# Side-chain swaps in a nanobody against a VRR-NUC domain-containing protein

The target was a VRR-NUC domain-containing protein from Enterobacterales.

Target sequence: MRKVSHQAELEEQAALIEWAGKTVINGIKIGDYLLHIPNEGKRGPKAASDAKRLGVRAGVPDLFLALPRGGYSGLWIEMKTIDGKVTPAQLEWQSLMRGAGYRAEVCYGFNATILQIELYLGV

Starting nanobody, numbered sequentially along the chain: AVQLQASGGGFVQPGGSLRLSCAASGFTDSISSMGWFRQAPGKEREFVSYIRWDNGITYYEDSVKGRFTISRDNSKNTVYLQMNSLRAEDTATYYCAALVRRSDSYYLNQYWGQGTQVTVSS

Computed backbone of the complex, before any changes:
């Protein structure tokens, strides 16, 4: 039985993108630096093989804030609904990125994501 | 000019308590949020606690949960940090920060206070 959580995640992410397109913090328009990573869609065997050959990887977060702050080279954001689970691939990505000098956060919903962006920009 | 005036730091023994205050003034619009950060010598500044001004929702760094409580007084534009069960590891300069709206609700600037020293030692 399919969960409604995928649609809810899309709605939260869309709200975040709209907020970012309007919001300026310390003279920086957030939407100019917040990148959406198009990780997944339905794929048949050939499309999945082609994606792998082109370097598509499991566990890459939905969003990246391309601003260096506080000694970090950027902020990776994985958005989840309150019931969402962090996968092993996502945990591996976070560990790899933190070791390479990035911040990486799992954010449960729109308001938690805004908080993390605000904190990152202030550090 | 926006100013943040922090106070309430001091010297205290392990297990003791302190209450920090930070008053914001000089802004033309409104506070969006306020919070506390800390920096020990030789370490990076780290998040401690944060409160959203509109709805009072609070956030805490894991190591201070259950020991520290953030609160606000909207009429005084002041944020407080009640620090209980203090440990040597809590020794740091504590900085107050605020996100303040400029011109409209989507233009925000962050401001920092000068810091107040908290020293926890036997």

All structures and outcomes below were computed predictions, and none was measured in a laboratory.

## 1. L99N and N109Y

Given L99N and N109Y in CDR3, binding was expected to diminish relative to the starting design, which remained the template. Binder Leu99 had rested against target Glu118, while binder Asn109 only grazed target Asn26 and Gly27. The variant could not be placed reliably. Replacing a packing leucine with a polar amide may have contributed, but the swaps were not tested separately.

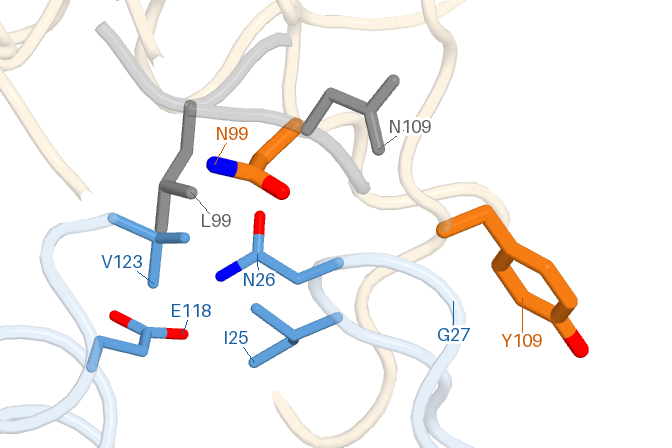
L99N and N109Y near target Ile25, Asn26 and Glu118, with old side chains gray, new ones orange and target residues blue. These views use one predicted model apiece and draw its polar contacts as dashes; some don't hold up in repeat predictions, and the text doesn't count them.

## 2. I57L, L108F and Q110Y

With I57L in CDR2 and L108F and Q110Y in CDR3, predicted affinity improved, and this variant became the template. Binder Phe108 kept the backbone hydrogen bonds to target Val24 and Asn26 and the packing on Ile25, and also reached Thr23, which binder Tyr106 released. Binder Tyr110 retained the glutamine's contacts, added packing against target Ile25 and Glu118, and hydrogen-bonded to the Glu118 backbone. The two rings plausibly fitted the surface better, with the tyrosine bridging the target's loop and helix. Binder position 57 made no consistent contact before or after.

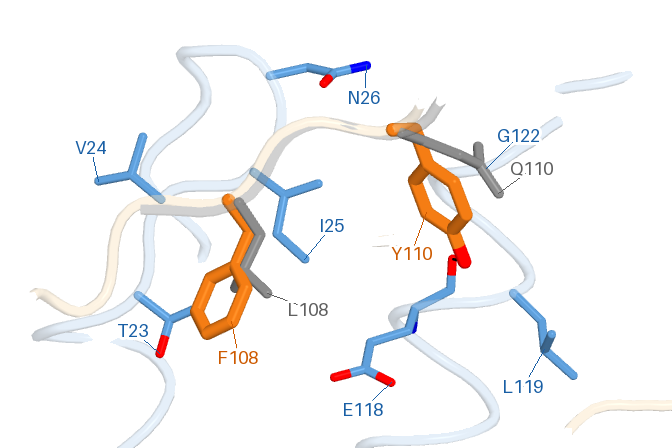
Q110Y and L108F beside target Thr23, Ile25, Asn26 and Glu118.

## 3. Y59H and F108S

For Y59H and F108S, modelled binding fell sharply. In CDR2, Tyr59 had lain against Leu115 of the target helix, while binder Phe108 covered Thr23 and Ile25 of the target loop. No dependable pose emerged. The smaller, more polar replacements probably removed nonpolar packing from both surfaces at once.

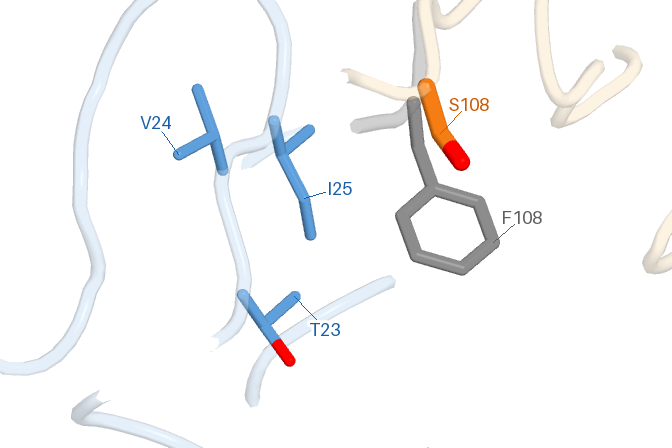
F108S, overlaid on the template's pose, with target Thr23, Val24 and Ile25.

## 4. Y107E and Y110V

After Y107E and Y110V in CDR3, predicted binding deteriorated greatly versus the template. Binder Tyr107 had packed against target Val24, and binder Tyr110 had spanned target Ile25, Glu118 and Gly122. The new complex was uncertain. Valine lacks tyrosine's reach and hydrogen-bond donor, a possible cause, although this variant alone could not exclude the added charge.

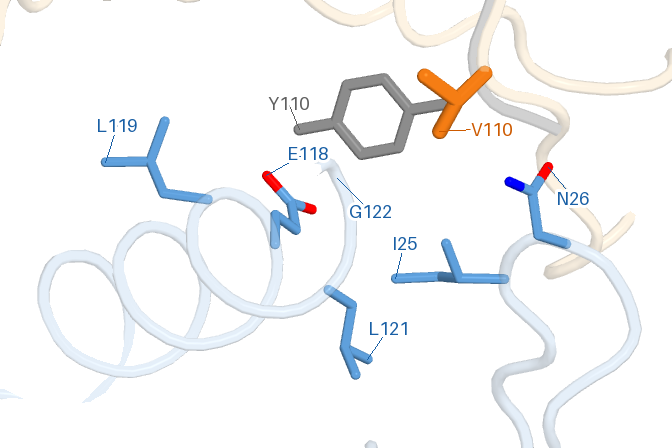
Y110V among target Ile25, Asn26, Glu118 and Gly122.

## 5. Y59N and F108T

The binder was changed by Y59N and F108T, and a severe impairment of computed binding followed. The rings that had covered target Leu115, Thr23 and Ile25 were gone, and the nanobody found no well-defined position. As with histidine and serine, asparagine and threonine together apparently offered too little hydrophobic surface.

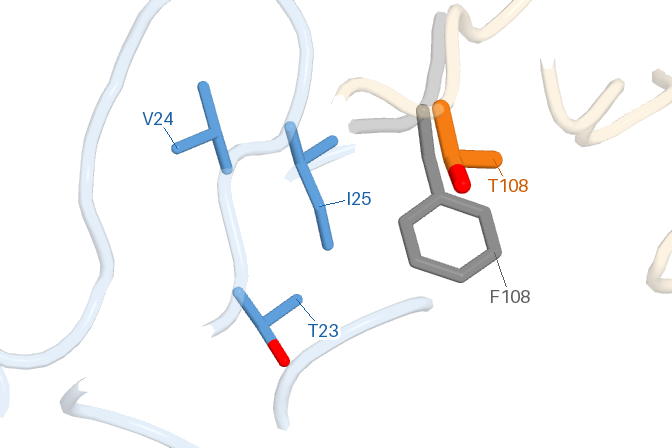
F108T, superimposed on the template's pose, beside target Thr23, Val24 and Ile25.

## 6. S33K and N109L

Given S33K in CDR1 and N109L in CDR3, much weaker binding was expected. Binder Ser33 had brushed target Glu118, and binder Asn109 had skimmed target Asn26 and Gly27. Lysine could in principle pair with the glutamate, but no credible pose supported this. Such light original contacts did not explain the size of the loss.

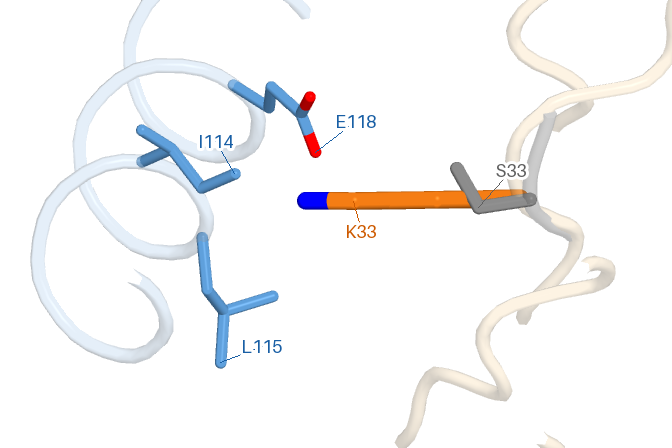
S33K, laid onto the template's pose, near target Ile114, Leu115 and Glu118.

## 7. F108Y and Y110A

With F108Y and Y110A in CDR3, predicted affinity worsened greatly. The first swap added a hydroxyl to the ring facing target Thr23 and Ile25, and the second removed the ring contacting target Ile25, Glu118 and Gly122. The variant's placement was unresolved. Truncation to alanine, the more drastic change, seemed the likelier cause.

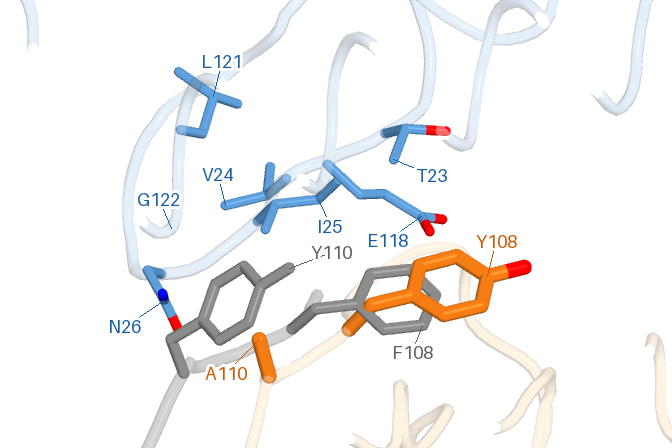
F108Y and Y110A with target Thr23, Ile25, Glu118 and Gly122.

## 8. S103P and Y107E

For S103P and Y107E in CDR3, modelled binding rose, and both swaps entered the template. Binder position 103 had no steady target contact as either residue, while binder Glu107 lay against target Val24 as tyrosine had. Binder Tyr106 regained target Thr23, and binder Tyr110 added packing against target Asn26. Proline may have stiffened CDR3 in a useful shape, though its effect was not isolated. The result also pointed to Y110V as the main liability in variant 4.

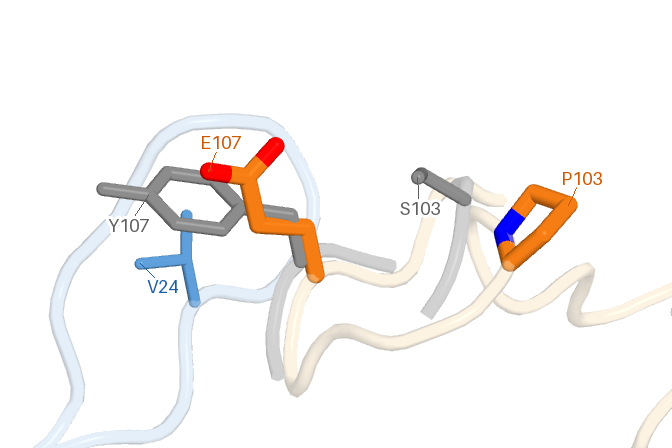
Y107E and S103P with target Val24.

## 9. R52G and D54S

After R52G and D54S in CDR2, predicted binding improved over the template, and both swaps were carried forward. Binder Arg52 had formed a salt bridge with target Glu118, whereas glycine merely grazed target Leu115. Binder position 54 made no lasting contact in either form.

Elsewhere, binder Ser32 and Ser33 gained hydrogen bonds to target Glu118, and binder Leu57 met target Asn111. Binder Glu44 and Tyr106 lost their packing on target Gly71 and Thr23, respectively. Removing the long arginine may have let CDR1 approach the glutamate, trading a salt bridge for short polar contacts.

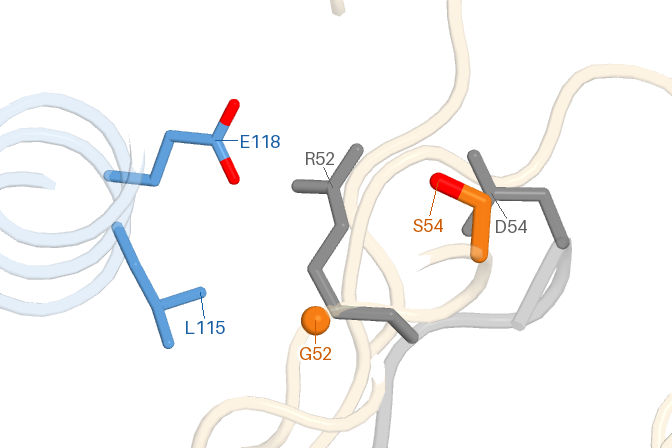
R52G and D54S with target Leu115 and Glu118.

## 10. G52R, F108Y and Y110W

The swaps G52R, F108Y and Y110W were followed by an impairment of computed binding. Binder Arg52 recovered its salt bridge to target Glu118, and binder Tyr50 switched from packing against that glutamate to hydrogen bonding with it, but both CDR1 serines lost their bonds to it. Binder Tyr108 and Trp110 preserved their predecessors' contacts. The rearrangement around the glutamate offered one explanation, although the larger rings could also have carried a cost.

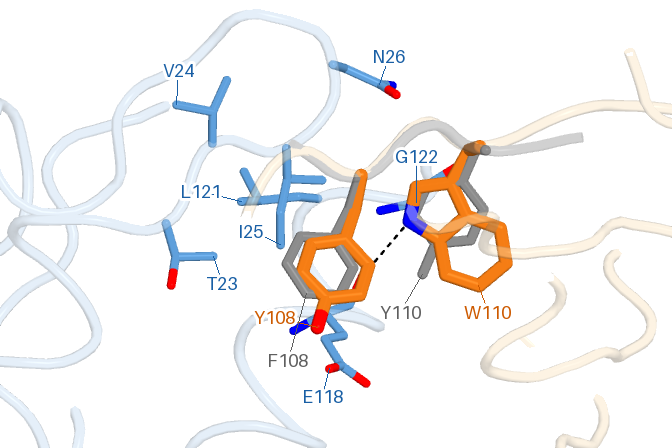
Y110W and F108Y beside target Thr23, Ile25, Asn26 and Glu118.

## 11. Y50R, G52P and F108G

Given Y50R, G52P and F108G, binding was expected to be greatly diminished. In CDR2, Tyr50 had covered target Leu115, Glu118 and Leu119, with binder Gly52 nearby. No trustworthy complex was obtained. A charge facing the leucines, a constrained CDR2 backbone and loss of the ring over target Thr23 and Ile25 were all plausible causes.

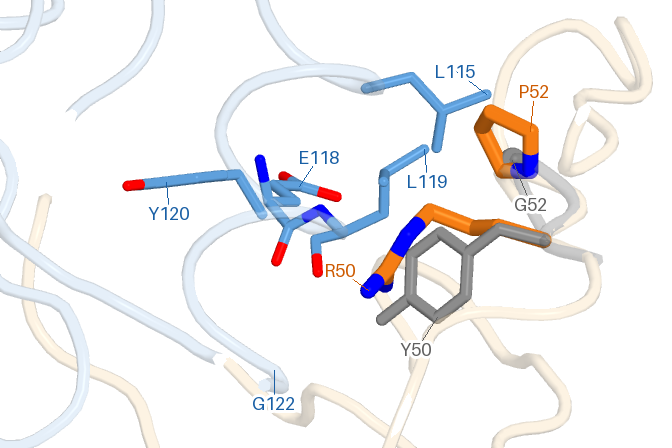
Y50R and G52P, overlaid on the template's pose, near target Leu115, Glu118 and Leu119.

## 12. Y50N, L57V and Y110F

With Y50N, L57V and Y110F, predicted affinity was far lower. Binder Asn50 still touched target Leu115 and Leu119 and bonded to the Leu115 backbone, but no longer packed against Glu118. Binder Val57 kept target Ala112 and exchanged Asn111 for Leu115. Lacking a hydroxyl, binder Phe110 lost the bond to the target Glu118 backbone and settled against Ile25, Leu121 and Gly122. Binder Ser32 also released target Glu118, and binder Leu99 left target Ile25. Poorer engagement of the glutamate may have outweighed the new contacts.

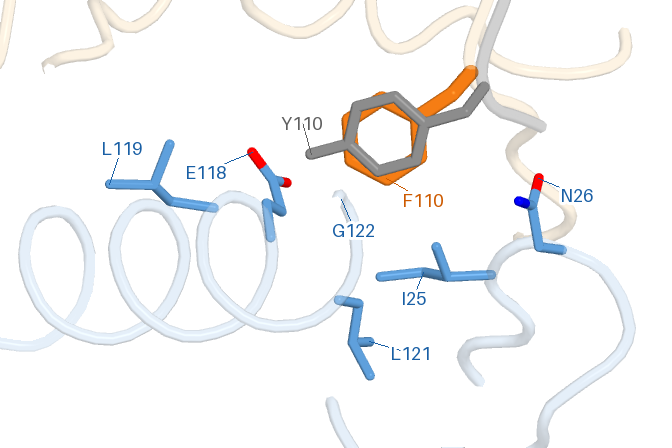
Y110F among target Ile25, Glu118, Leu121 and Gly122.

## 13. S33G and Y110Q

For S33G and Y110Q, modelled binding dropped steeply. Binder Ser33 had hydrogen-bonded to target Glu118, and binder Tyr110 to its backbone. Without these hydroxyls and the ring, the variant had no clear pose. Glutamine had been accommodated in the starting design, perhaps because binder Arg52 then held the glutamate.

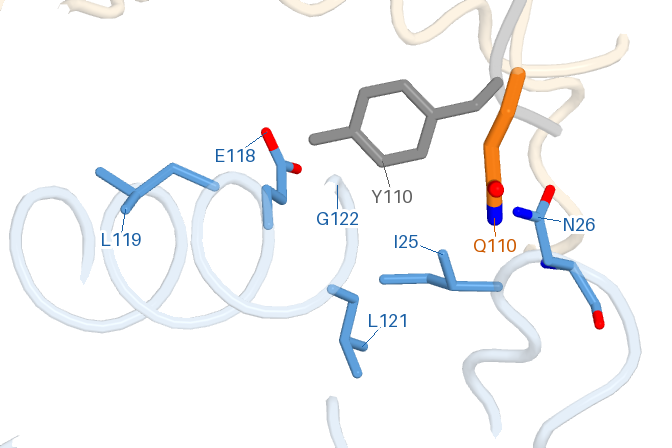
Y110Q, laid onto the template's pose, with target Ile25, Asn26, Glu118 and Gly122.

## 14. Y50L, Y106L and E107T

After Y50L, Y106L and E107T, predicted binding deteriorated severely versus the template. Binder Tyr50 had lain across the target helix, and binder Tyr106 had both packed against and hydrogen-bonded to target Lys22. Binder Glu107 by then scarcely reached target Val24. The new interface could not be defined, but the leucines probably failed to replace the tyrosines' broad rings and hydroxyls.

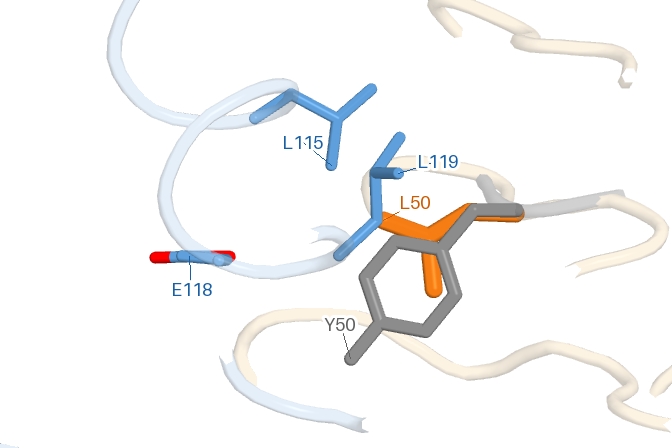
Y50L, superimposed on the template's pose, beside target Leu115, Glu118 and Leu119.

## 15. G52E and L57F

CDR2 was changed by G52E and L57F, and a large impairment of computed binding followed. Binder Gly52 had sat at the edge of target Leu115, and binder Leu57 against target Asn111 and Ala112. No reliable arrangement was found. The new carboxylate may have repelled target Glu118, or the phenyl ring may have crowded the helix.

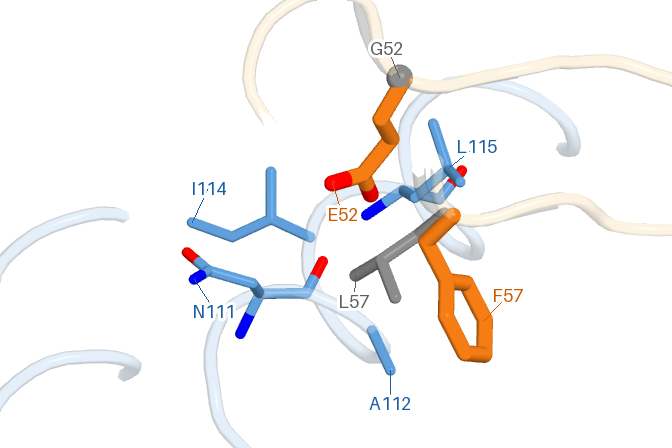
L57F and G52E, overlaid on the template's pose, near target Asn111, Ala112 and Leu115.

## 16. S32N and Y110W

Given S32N in CDR1 and Y110W in CDR3, weaker binding was expected. Binder Asn32 only brushed target Glu118, where serine had made a hydrogen bond. Binder Ser33 lost its bond to that glutamate, binder Tyr50 its packing against it, and binder Leu57 its contact with target Asn111. Binder Trp110 kept the tyrosine's contacts and added packing on target Glu118, while binder Tyr59 bonded to target Gln116, but these gains apparently did not compensate.

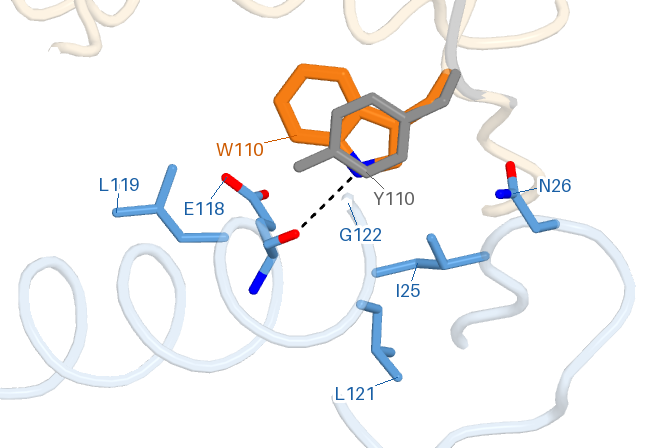
Y110W with target Asn26, Glu118 and Gly122.

## 17. G52R and Y110W

With G52R and Y110W, predicted affinity worsened. This time binder Arg52 formed no salt bridge and only skimmed target Asn111, Ile114 and Leu115. Binder Trp110 added packing against target Glu118 and Leu119, yet the glutamate lost its bonds to both CDR1 serines and its packing with binder Tyr50. All variants carrying Trp110 shared these losses, so the bulkier ring may have contributed, although it was never tested alone.

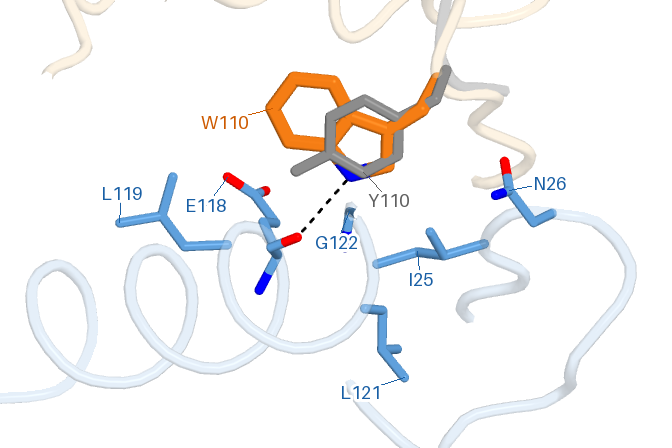
Y110W beside target Asn26, Glu118, Leu119 and Gly122.

## Final design and interface preferences

Variant 9 was the best design overall, with a confidently modelled interface and far better predicted binding than the start. It carried R52G, D54S, I57L, S103P, Y107E, L108F and Q110Y.

Final sequence: AVQLQASGGGFVQPGGSLRLSCAASGFTDSISSMGWFRQAPGKEREFVSYIGWSNGLTYYEDSVKGRFTISRDNSKNTVYLQMNSLRAEDTATYYCAALVRRPDSYEFNYYWGQGTQVTVSS

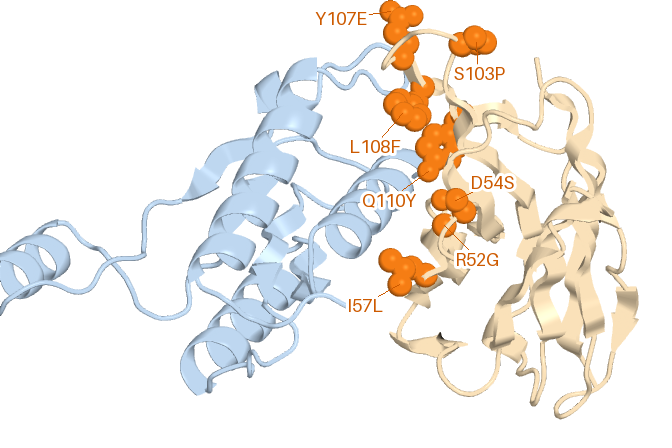
The whole final complex, with the target pale blue, the binder pale orange and side chains that differ from the start as orange spheres.

The predictions favored a binder that engaged the target's loop and helix together, although every swap was judged in combination with others. Along the loop, binder Tyr106, Phe108 and Tyr110 made backbone hydrogen bonds to target Val24 and Asn26 while supplying aromatic packing. Tyrosine appeared best at binder position 110, probably because it could bond to the target Glu118 backbone without tryptophan's bulk. Binder position 107 did not need a ring.

On the helix, the favored design covered target Leu115 and Leu119 with binder Tyr50 and Tyr59, supported by Leu57, Leu99 and framework Phe37, Phe47 and Trp112, while binder Glu61 paired with target Arg103 on a strand. Around target Glu118, the predictions preferred small binder residues: serines at 32 and 33 and glycine at 52. They disfavored combinations that put long or charged side chains back into that space, or that replaced the binder's rings at 50, 59, 106, 108 or 110 with small, aliphatic or more polar residues.